# Mutating a nanobody against a DUF4440 domain

How can a nanobody cover a largely hydrophobic sheet while satisfying the charged side chains and exposed backbone around it? This is the problem posed by the target, a DUF4440 domain-containing protein from the bacterial candidate phyla. The structures and outcomes described here come from a computational model and, though plausible, have not been checked by experiment.

Target sequence: MPARTPEDCDRLFAEHVNAGDLEALLALYEPGCSLVPADGGVATGHAAIREVLGRLVAMRPAIRTEIVKTLRTGDDLAIVYNDWSMTAKHADGTPIERSGKALEIVRRRADGTWRFAIDDPFARG

Starting nanobody: QVQLVESGGGLVQAGGSLRLSCAASGSIDSIPIMGWYRQAPGKQRDFLAVIRYDGETNYADSVKGRFTISRDNAKNTAYLQMNSLKVEDTAVYYCAAWPPSDGAKTYWGQGTQVTVSS

The predicted pose of the binder on its target:
């Protein structure tokens, strides 16, 4: 199901990560999107983003999202504040717990669906 | 196609101020959202502020009260006024823009160095 609202991008992200569906996750990102990971640098474009998302999916995470604010700018752009939490496991079964306060900019595409233009999971903390 | 050119960086003593500019050019009428990030060596690129075409702003908590983003819509230019600078503000400062067109990416400038000395 494609994202039909700015907020759908985060809802569908959670659904696809829980299903382990890397291709569906990647489809939520514009081809030239920037993803700002915790470990420095900026992953730009689908090839780099796939590597980041692949590592995430491999941990079999369960992600919960809470959308705190959506600030629309015209019909085709929005800033979304997403407070998220995650449980996952290391390969040895040791639990991982992480959370963050994301800033995301999403853009409505010509086909009416919304995709991330930038995803910054720790922008607000 | 959008090109972003940052200027105004340099060396400043702690407690001082700098004003950065980001001029956008290319085949554009307006840019709904512009923003500023920074990146110190070996660290992730940190969000600082965004400003919408209508002037509404949002800031990272770490810079609220010290940094002010503004824009001149006639010039397609965003500004970052940085006051009470600290050594930890030393970084390359990047402008970002999200035009309304189906550009499929974030536009980044090449960055301008800010160095704060004690």
């Amino acid at each position: 199901m494609p994202a039909r609202t700015p907020e759908d991008c985060d809802r569908l992200f959670a659904e696809h990560v829980n299903a382990g569906d890397l291709e569906a996750l990647l489809a939520l990102y514009e081809p030239g999107c920037s993803l700002v990971p915790a470990d420095g640098g900026v992953a730009t474009g689908h090839a780099a983003i796939r590597e980041v998302l692949g590592r995430l999916v491999a941990m079999r995470p369960a992600i919960r999202t809470e959308i705190v604010k959506t600030l629309r700018t015209g019909d085709d752009l929005a800033i979304v504040y997403n407070d998220w939490s995650m449980t996952a496991k290391h390969a040895d079964g040791t639990p991982i717990e992480r959370s963050g306060k994301a800033l995301e900019i999403v853009r409505r595409r010509a086909d009416g669906t919304w995709r991330f233009a930038i995803d910054d999971p720790f922008a607000r903390g | 196609q959008v090109q972003l050119v940052e200027s105004g960086g340099g060396l400043v003593q702690a407690g001082g101020s700098l004003r950065l500019s980001c001029a956008a050019s290319g085949s554009i009428d307006s840019i709904p959202i512009m923003g500023w990030y920074r990146q110190a060596p070996g660290k992730q690129r940190d969000f600082l502020a965004v400003i919408r075409y209508d002037g509404e702003t949002n800031y990272a908590d770490s810079v609220k009260g010290r940094f002010t983003i503004s824009r001149d819509n006639a010039k397609n230019t965003a500004y970052l006024q940085m006051n009470s600078l600290k050594v930890e503000d030393t970084a390359v400062y990047y402008c970002a823009a999200w035009p309304p067109s189906d550009g499929a990416k974030t536009y980044w400038g090449q960055g301008t160095q800010v160095t704060v000395s004690s």

Numbering is sequential along each chain, not by an antibody scheme. Target residues are identified as such, and all others are the nanobody's. Each design is compared with the parent, the best design so far.

At the outset, Pro32 and Ile33 of CDR1, Trp98 of CDR3, and framework residues Tyr37, Phe47 and Trp108 cover a target patch that includes Leu77, Ile79, Leu103, Ile105 and Ile118. CDR2 and CDR3 supply most of the hydrogen bonds.

## P32E + P99A

With P32E + P99A, the nanobody is predicted to bind more weakly. Glu32 keeps the contact with target Leu77 and adds a hydrogen bond to target Thr73, but Ala99 loses the backbone bond to target Arg107. Bonds from Tyr37 to target Asp120 and Lys105 to target Glu30 also disappear. Removing two prolines may loosen the loops.

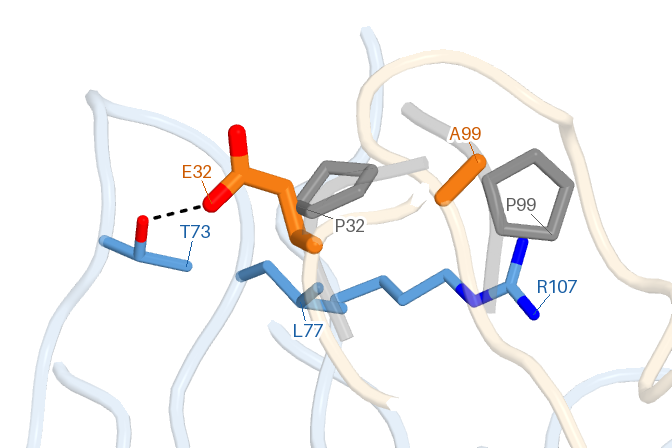
P32E + P99A near target Thr73, Leu77 and Arg107, with old side chains in gray, new ones in orange and target residues in blue. Here and below, any dashes link polar atoms that lie close in one sampled model; the text counts only contacts that most of the models share.

## N58Q + A104S + T106V

Much weaker binding is predicted for N58Q + A104S + T106V, which cannot be placed reliably on the target. In the parent, all three positions form hydrogen bonds, to target Tyr81, Gly32 and Ala117 respectively. Valine lacks the hydroxyl that Thr106 offers the target backbone, which is one possible cause.

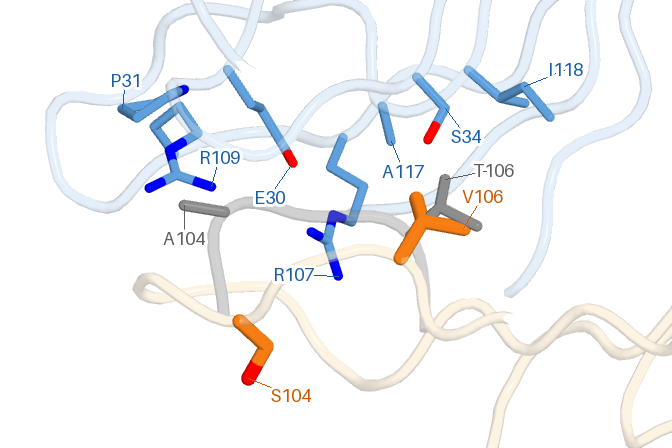
A104S + T106V near target Glu30, Ser34 and Ala117.

## I31L + E56D + G103P

The I31L + E56D + G103P design is also predicted to bind far more weakly, and its pose is uncertain. None of the replaced residues touches the target consistently, so contacts offer no explanation. Proline may restrict the shape of CDR3.

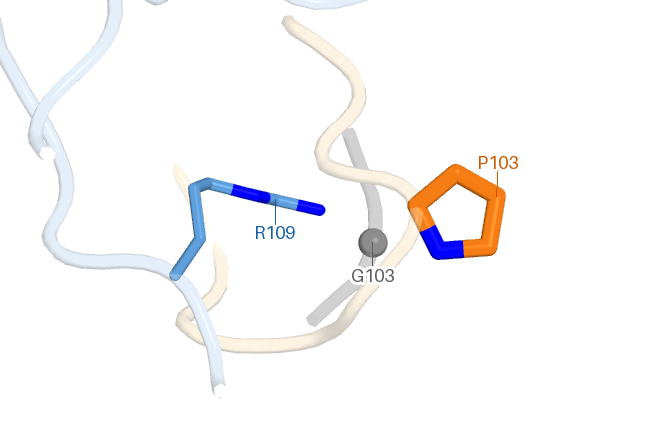
G103P near target Arg109.

## P32E + N58R + P99A

Combining P32E + N58R + P99A weakens predicted binding greatly and leaves no dependable pose. Only N58R separates this design from the first, so it accounts for the further decline in this background. A long cation, replacing the asparagine that bonds to target Tyr81, may fit poorly here.

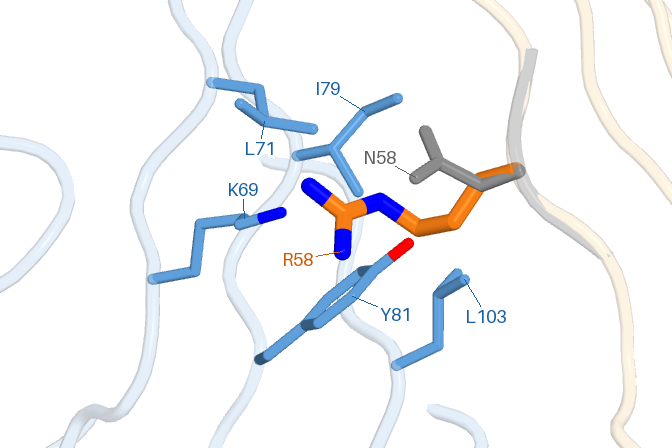
N58R overlaid on the parent's pose, near target Lys69, Leu71 and Tyr81.

## R52T + N58R + P99A

R52T + N58R + P99A is predicted to bind more weakly. Arg58 rests against target Leu71 and Tyr81 but approaches target Lys69, suggesting charge repulsion. Thr52 gives up the bond from Arg52 to the backbone of target Arg72. Ala99 retains its backbone bond to target Arg107, although CDR3 loses those to target Glu30 and Gly32.

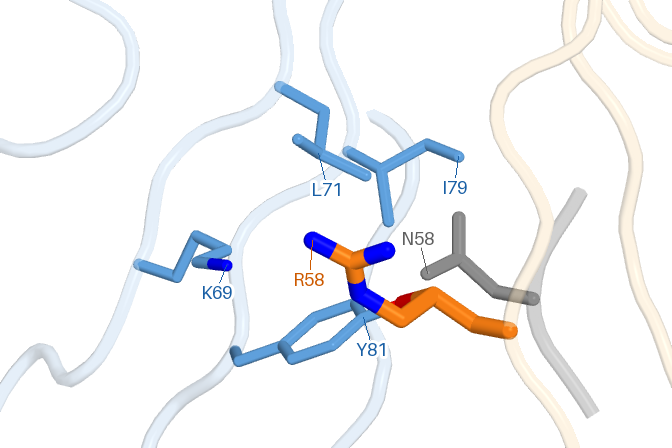
N58R near target Lys69, Leu71 and Tyr81.

## R52N + A104L

The R52N + A104L design is predicted to bind more tightly and becomes the parent. Asn52 hydrogen-bonds to target Thr73 instead of the target's Arg72 backbone, while Val50 and Glu56 settle against target Ile79 and Leu71. Leu104 only grazes target Glu30 and Arg107, and the bonds from positions 58 and 104 are lost. Better packing around CDR2 may compensate, but neither mutation is tested alone.

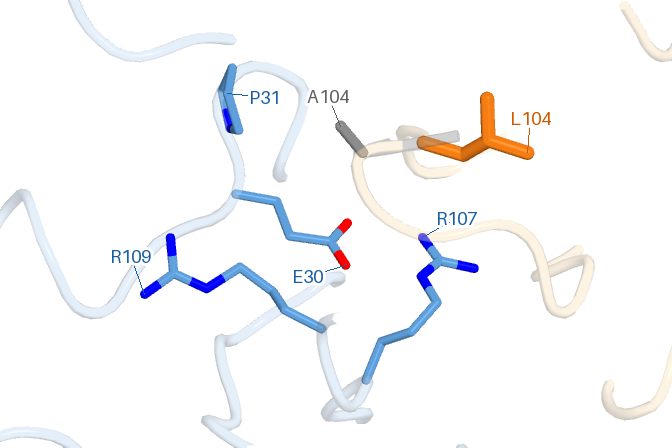
A104L near target Glu30, Pro31 and Arg107.

## N52R + E56S + N58V

Predicted binding tightens again with N52R + E56S + N58V, and this design is carried forward. The restored Arg52 bonds to the backbone of target Arg72 and lies against target Thr73 and Ile79. Ser56 loses contact with target Leu71. Val58 packs against target Tyr81, whose ring plausibly suits a compact, nonpolar neighbor. Of the preceding pair of mutations, only A104L remains.

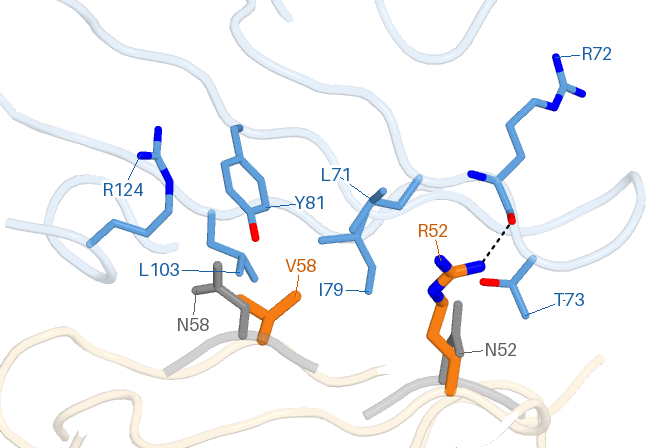
N52R + N58V near target Arg72, Thr73, Ile79 and Tyr81.

## P99G + G103L + L104V

For P99G + G103L + L104V, the prediction is much weaker binding. Gly99 keeps the backbone bond to target Arg107, and Val104 keeps the one that Leu104 makes to target Gly32 in this parent. Leu103 and Ser101 add bonds to target Arg107 and Asp76, whereas Lys105 loses its bond to target Glu30. These contacts hardly explain so large a decline; glycine may make the loop costlier to order.

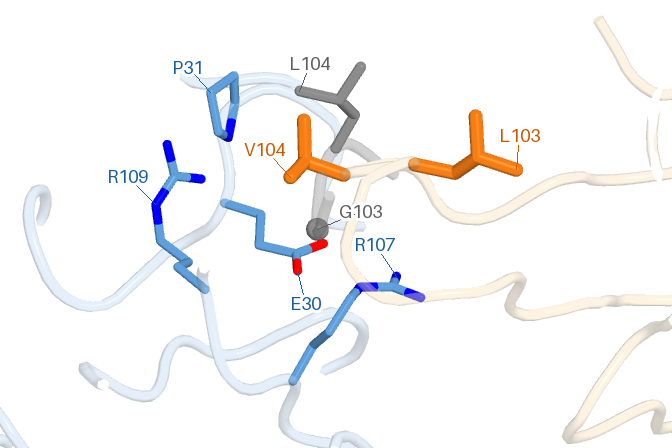
G103L + L104V near target Glu30, Pro31 and Arg107.

## P32D + K105N

P32D + K105N is predicted to bind far more weakly. Asp32 still touches target Leu77, and now target Thr73, but puts a charge against a hydrophobic side chain. Asn105 preserves the backbone bond to target Arg107 while losing the contacts with target Glu30 and Gly32. A long, basic residue may suit this loop better.

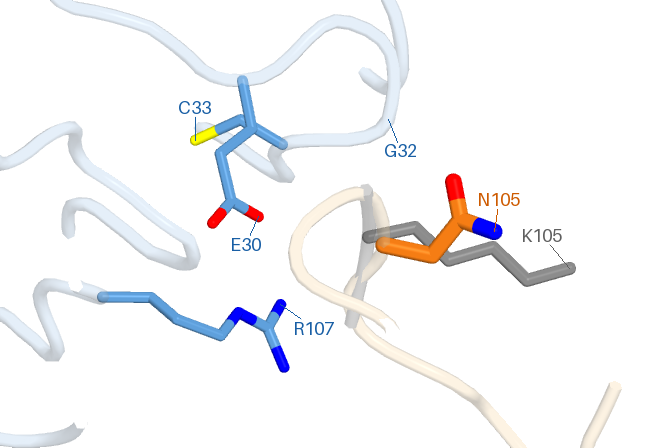
K105N near target Glu30, Gly32 and Arg107.

## P100R + G103S + K105R

With P100R + G103S + K105R, the nanobody is predicted to bind more tightly, making it the new parent. Arg100 forms a salt bridge with target Asp76, where proline had no stable contact. Ser103 hydrogen-bonds to target Arg107, which glycine only brushed. Arg105 preserves the lysine's contacts, and Thr106 gains a backbone bond to target Gly32. The added polar pairings probably help, though their shares cannot be separated.

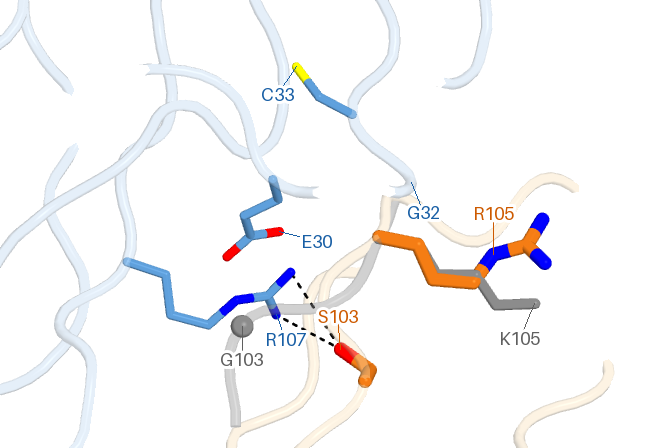
G103S + K105R near target Glu30, Gly32 and Arg107.

## P32L + W98E

Predicted binding is far weaker after P32L + W98E, and no trustworthy pose emerges. Leucine replaces the proline lying against target Leu77, and glutamate replaces the indole covering target Ile105 and Ile118. Burying a carboxylate against those isoleucines is likely to be costly.

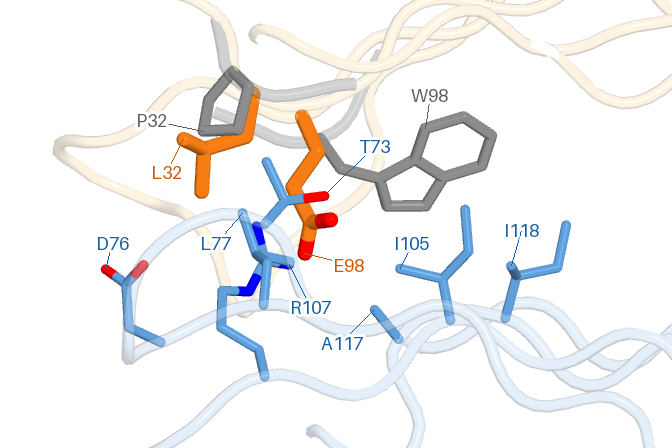
P32L + W98E overlaid on the parent's pose, near target Leu77, Ile105 and Ile118.

## P32H + I33L + V58T

The P32H + I33L + V58T design is predicted to bind much more weakly, with its placement unresolved. The mutations reshape the CDR1 surface that fits target Leu77, Ile79 and Ile105, and add a hydroxyl beside target Tyr81. Any of these could disturb the packing.

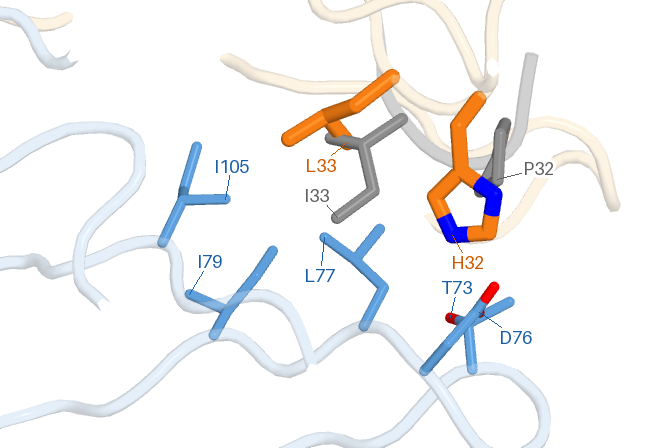
P32H + I33L near target Leu77, Ile79 and Ile105.

## V50E + L104I

V50E + L104I brings much weaker predicted binding and an uncertain pose. Val50 makes only glancing contact with target Ile79, but a charge there could be poorly solvated. Isoleucine branches close to the backbone, which might hinder the bond to target Gly32, although valine preserved that bond earlier.

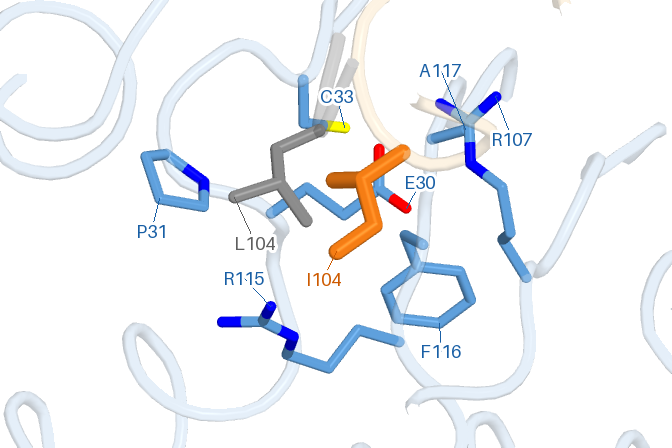
L104I overlaid on the parent's pose, near target Glu30, Pro31 and Arg107.

## S103P + L104A

S103P + L104A is likewise predicted to bind far more weakly. Pro103 loses the serine's bond to target Arg107, while Ala104 keeps the backbone bond to target Gly32 and touches target Glu30. Both designs containing Pro103 fare poorly, suggesting that its ring constrains CDR3 unfavorably.

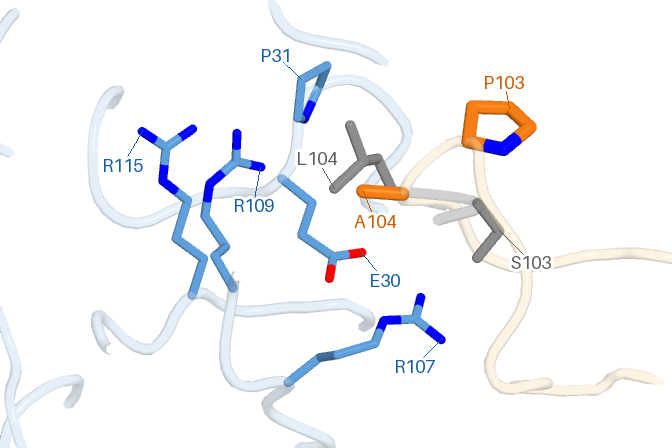
S103P + L104A near target Glu30, Arg107 and Arg115.

## V58F + R100Y + L104Y

The aromatic mutations V58F + R100Y + L104Y greatly weaken predicted binding. Phe58 extends from target Tyr81 to target Leu103 and Arg124, and Tyr104 lies against target Glu30 and Arg109. Tyr100, however, forfeits the salt bridge to target Asp76, a loss that the broader packing apparently cannot offset.

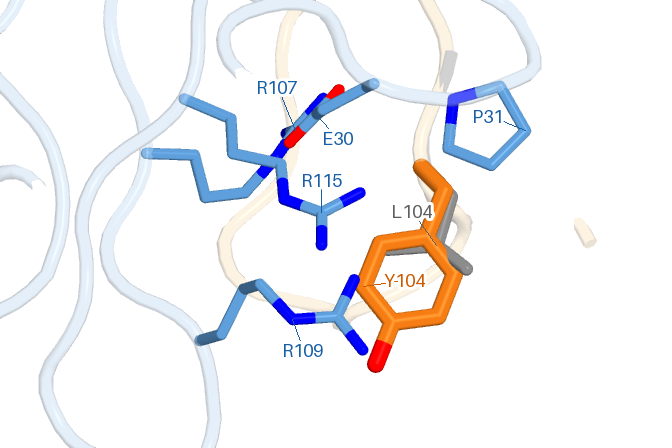
L104Y near target Glu30, Arg107 and Arg109.

## V50P + R105K + T106I

V50P + R105K + T106I is predicted to bind much more weakly and has no reliable pose. Lys105 made the same contacts as arginine in earlier parents, so the other mutations are likelier causes. Proline may distort the strand at position 50, and isoleucine removes the Thr106 hydroxyl near the backbone of target Ala117.

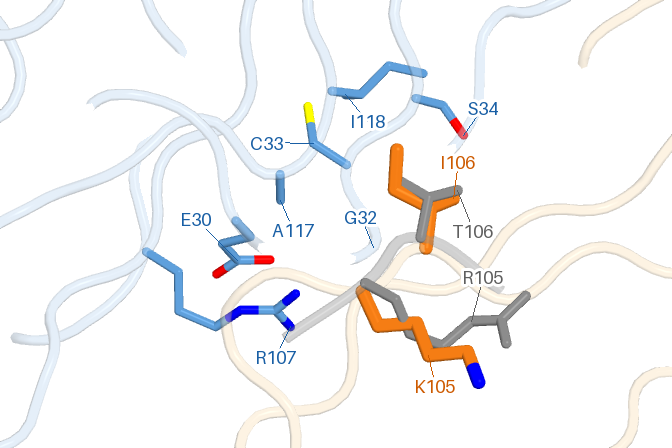
R105K + T106I overlaid on the parent's pose, near target Glu30, Gly32 and Ala117.

## What the target asks of a binder

The best design carries E56S + N58V + P100R + G103S + A104L + K105R. It is predicted to bind far more tightly than the starting nanobody, with a confidently modelled interface.

Final nanobody: QVQLVESGGGLVQAGGSLRLSCAASGSIDSIPIMGWYRQAPGKQRDFLAVIRYDGSTVYADSVKGRFTISRDNAKNTAYLQMNSLKVEDTAVYYCAAWPRSDSLRTYWGQGTQVTVSS

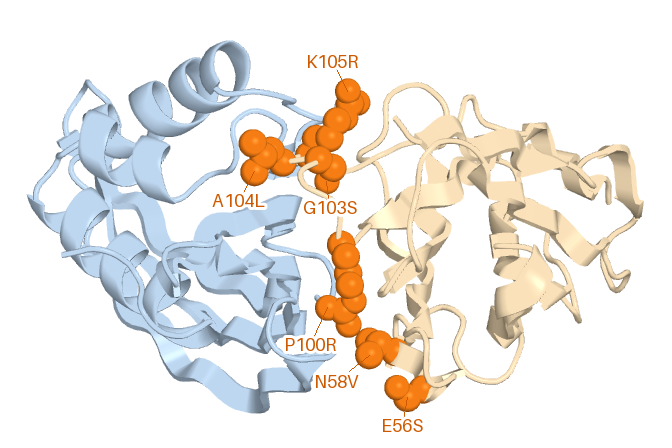
The final complex, with the target in pale blue, the nanobody in pale orange and side chains that differ from the start as orange spheres.

The predictions favor a preserved hydrophobic center: Pro32 and Ile33 against target Leu77, Trp98 over target Ile105 and Ile118, and framework aromatics at 37, 47 and 108. In CDR2, they favor Arg52 reaching the backbone of target Arg72, though asparagine is tolerated, and a compact valine at 58 beside target Tyr81.

In CDR3, the favored combination is Arg100 paired with target Asp76, Ser103 bonded to target Arg107, and Thr106 bonded to the backbone of target Ala117. Pro99, Leu104 and a long, basic residue at 105 contribute backbone bonds to target Arg107, Gly32 and Glu30.

The predictions disfavor acidic residues at 32, 50 or 98, arginine at 58 near target Lys69, proline at 50 or 103, and replacing Pro99 or Thr106. Because the mutations are made in groups, these preferences remain inferences.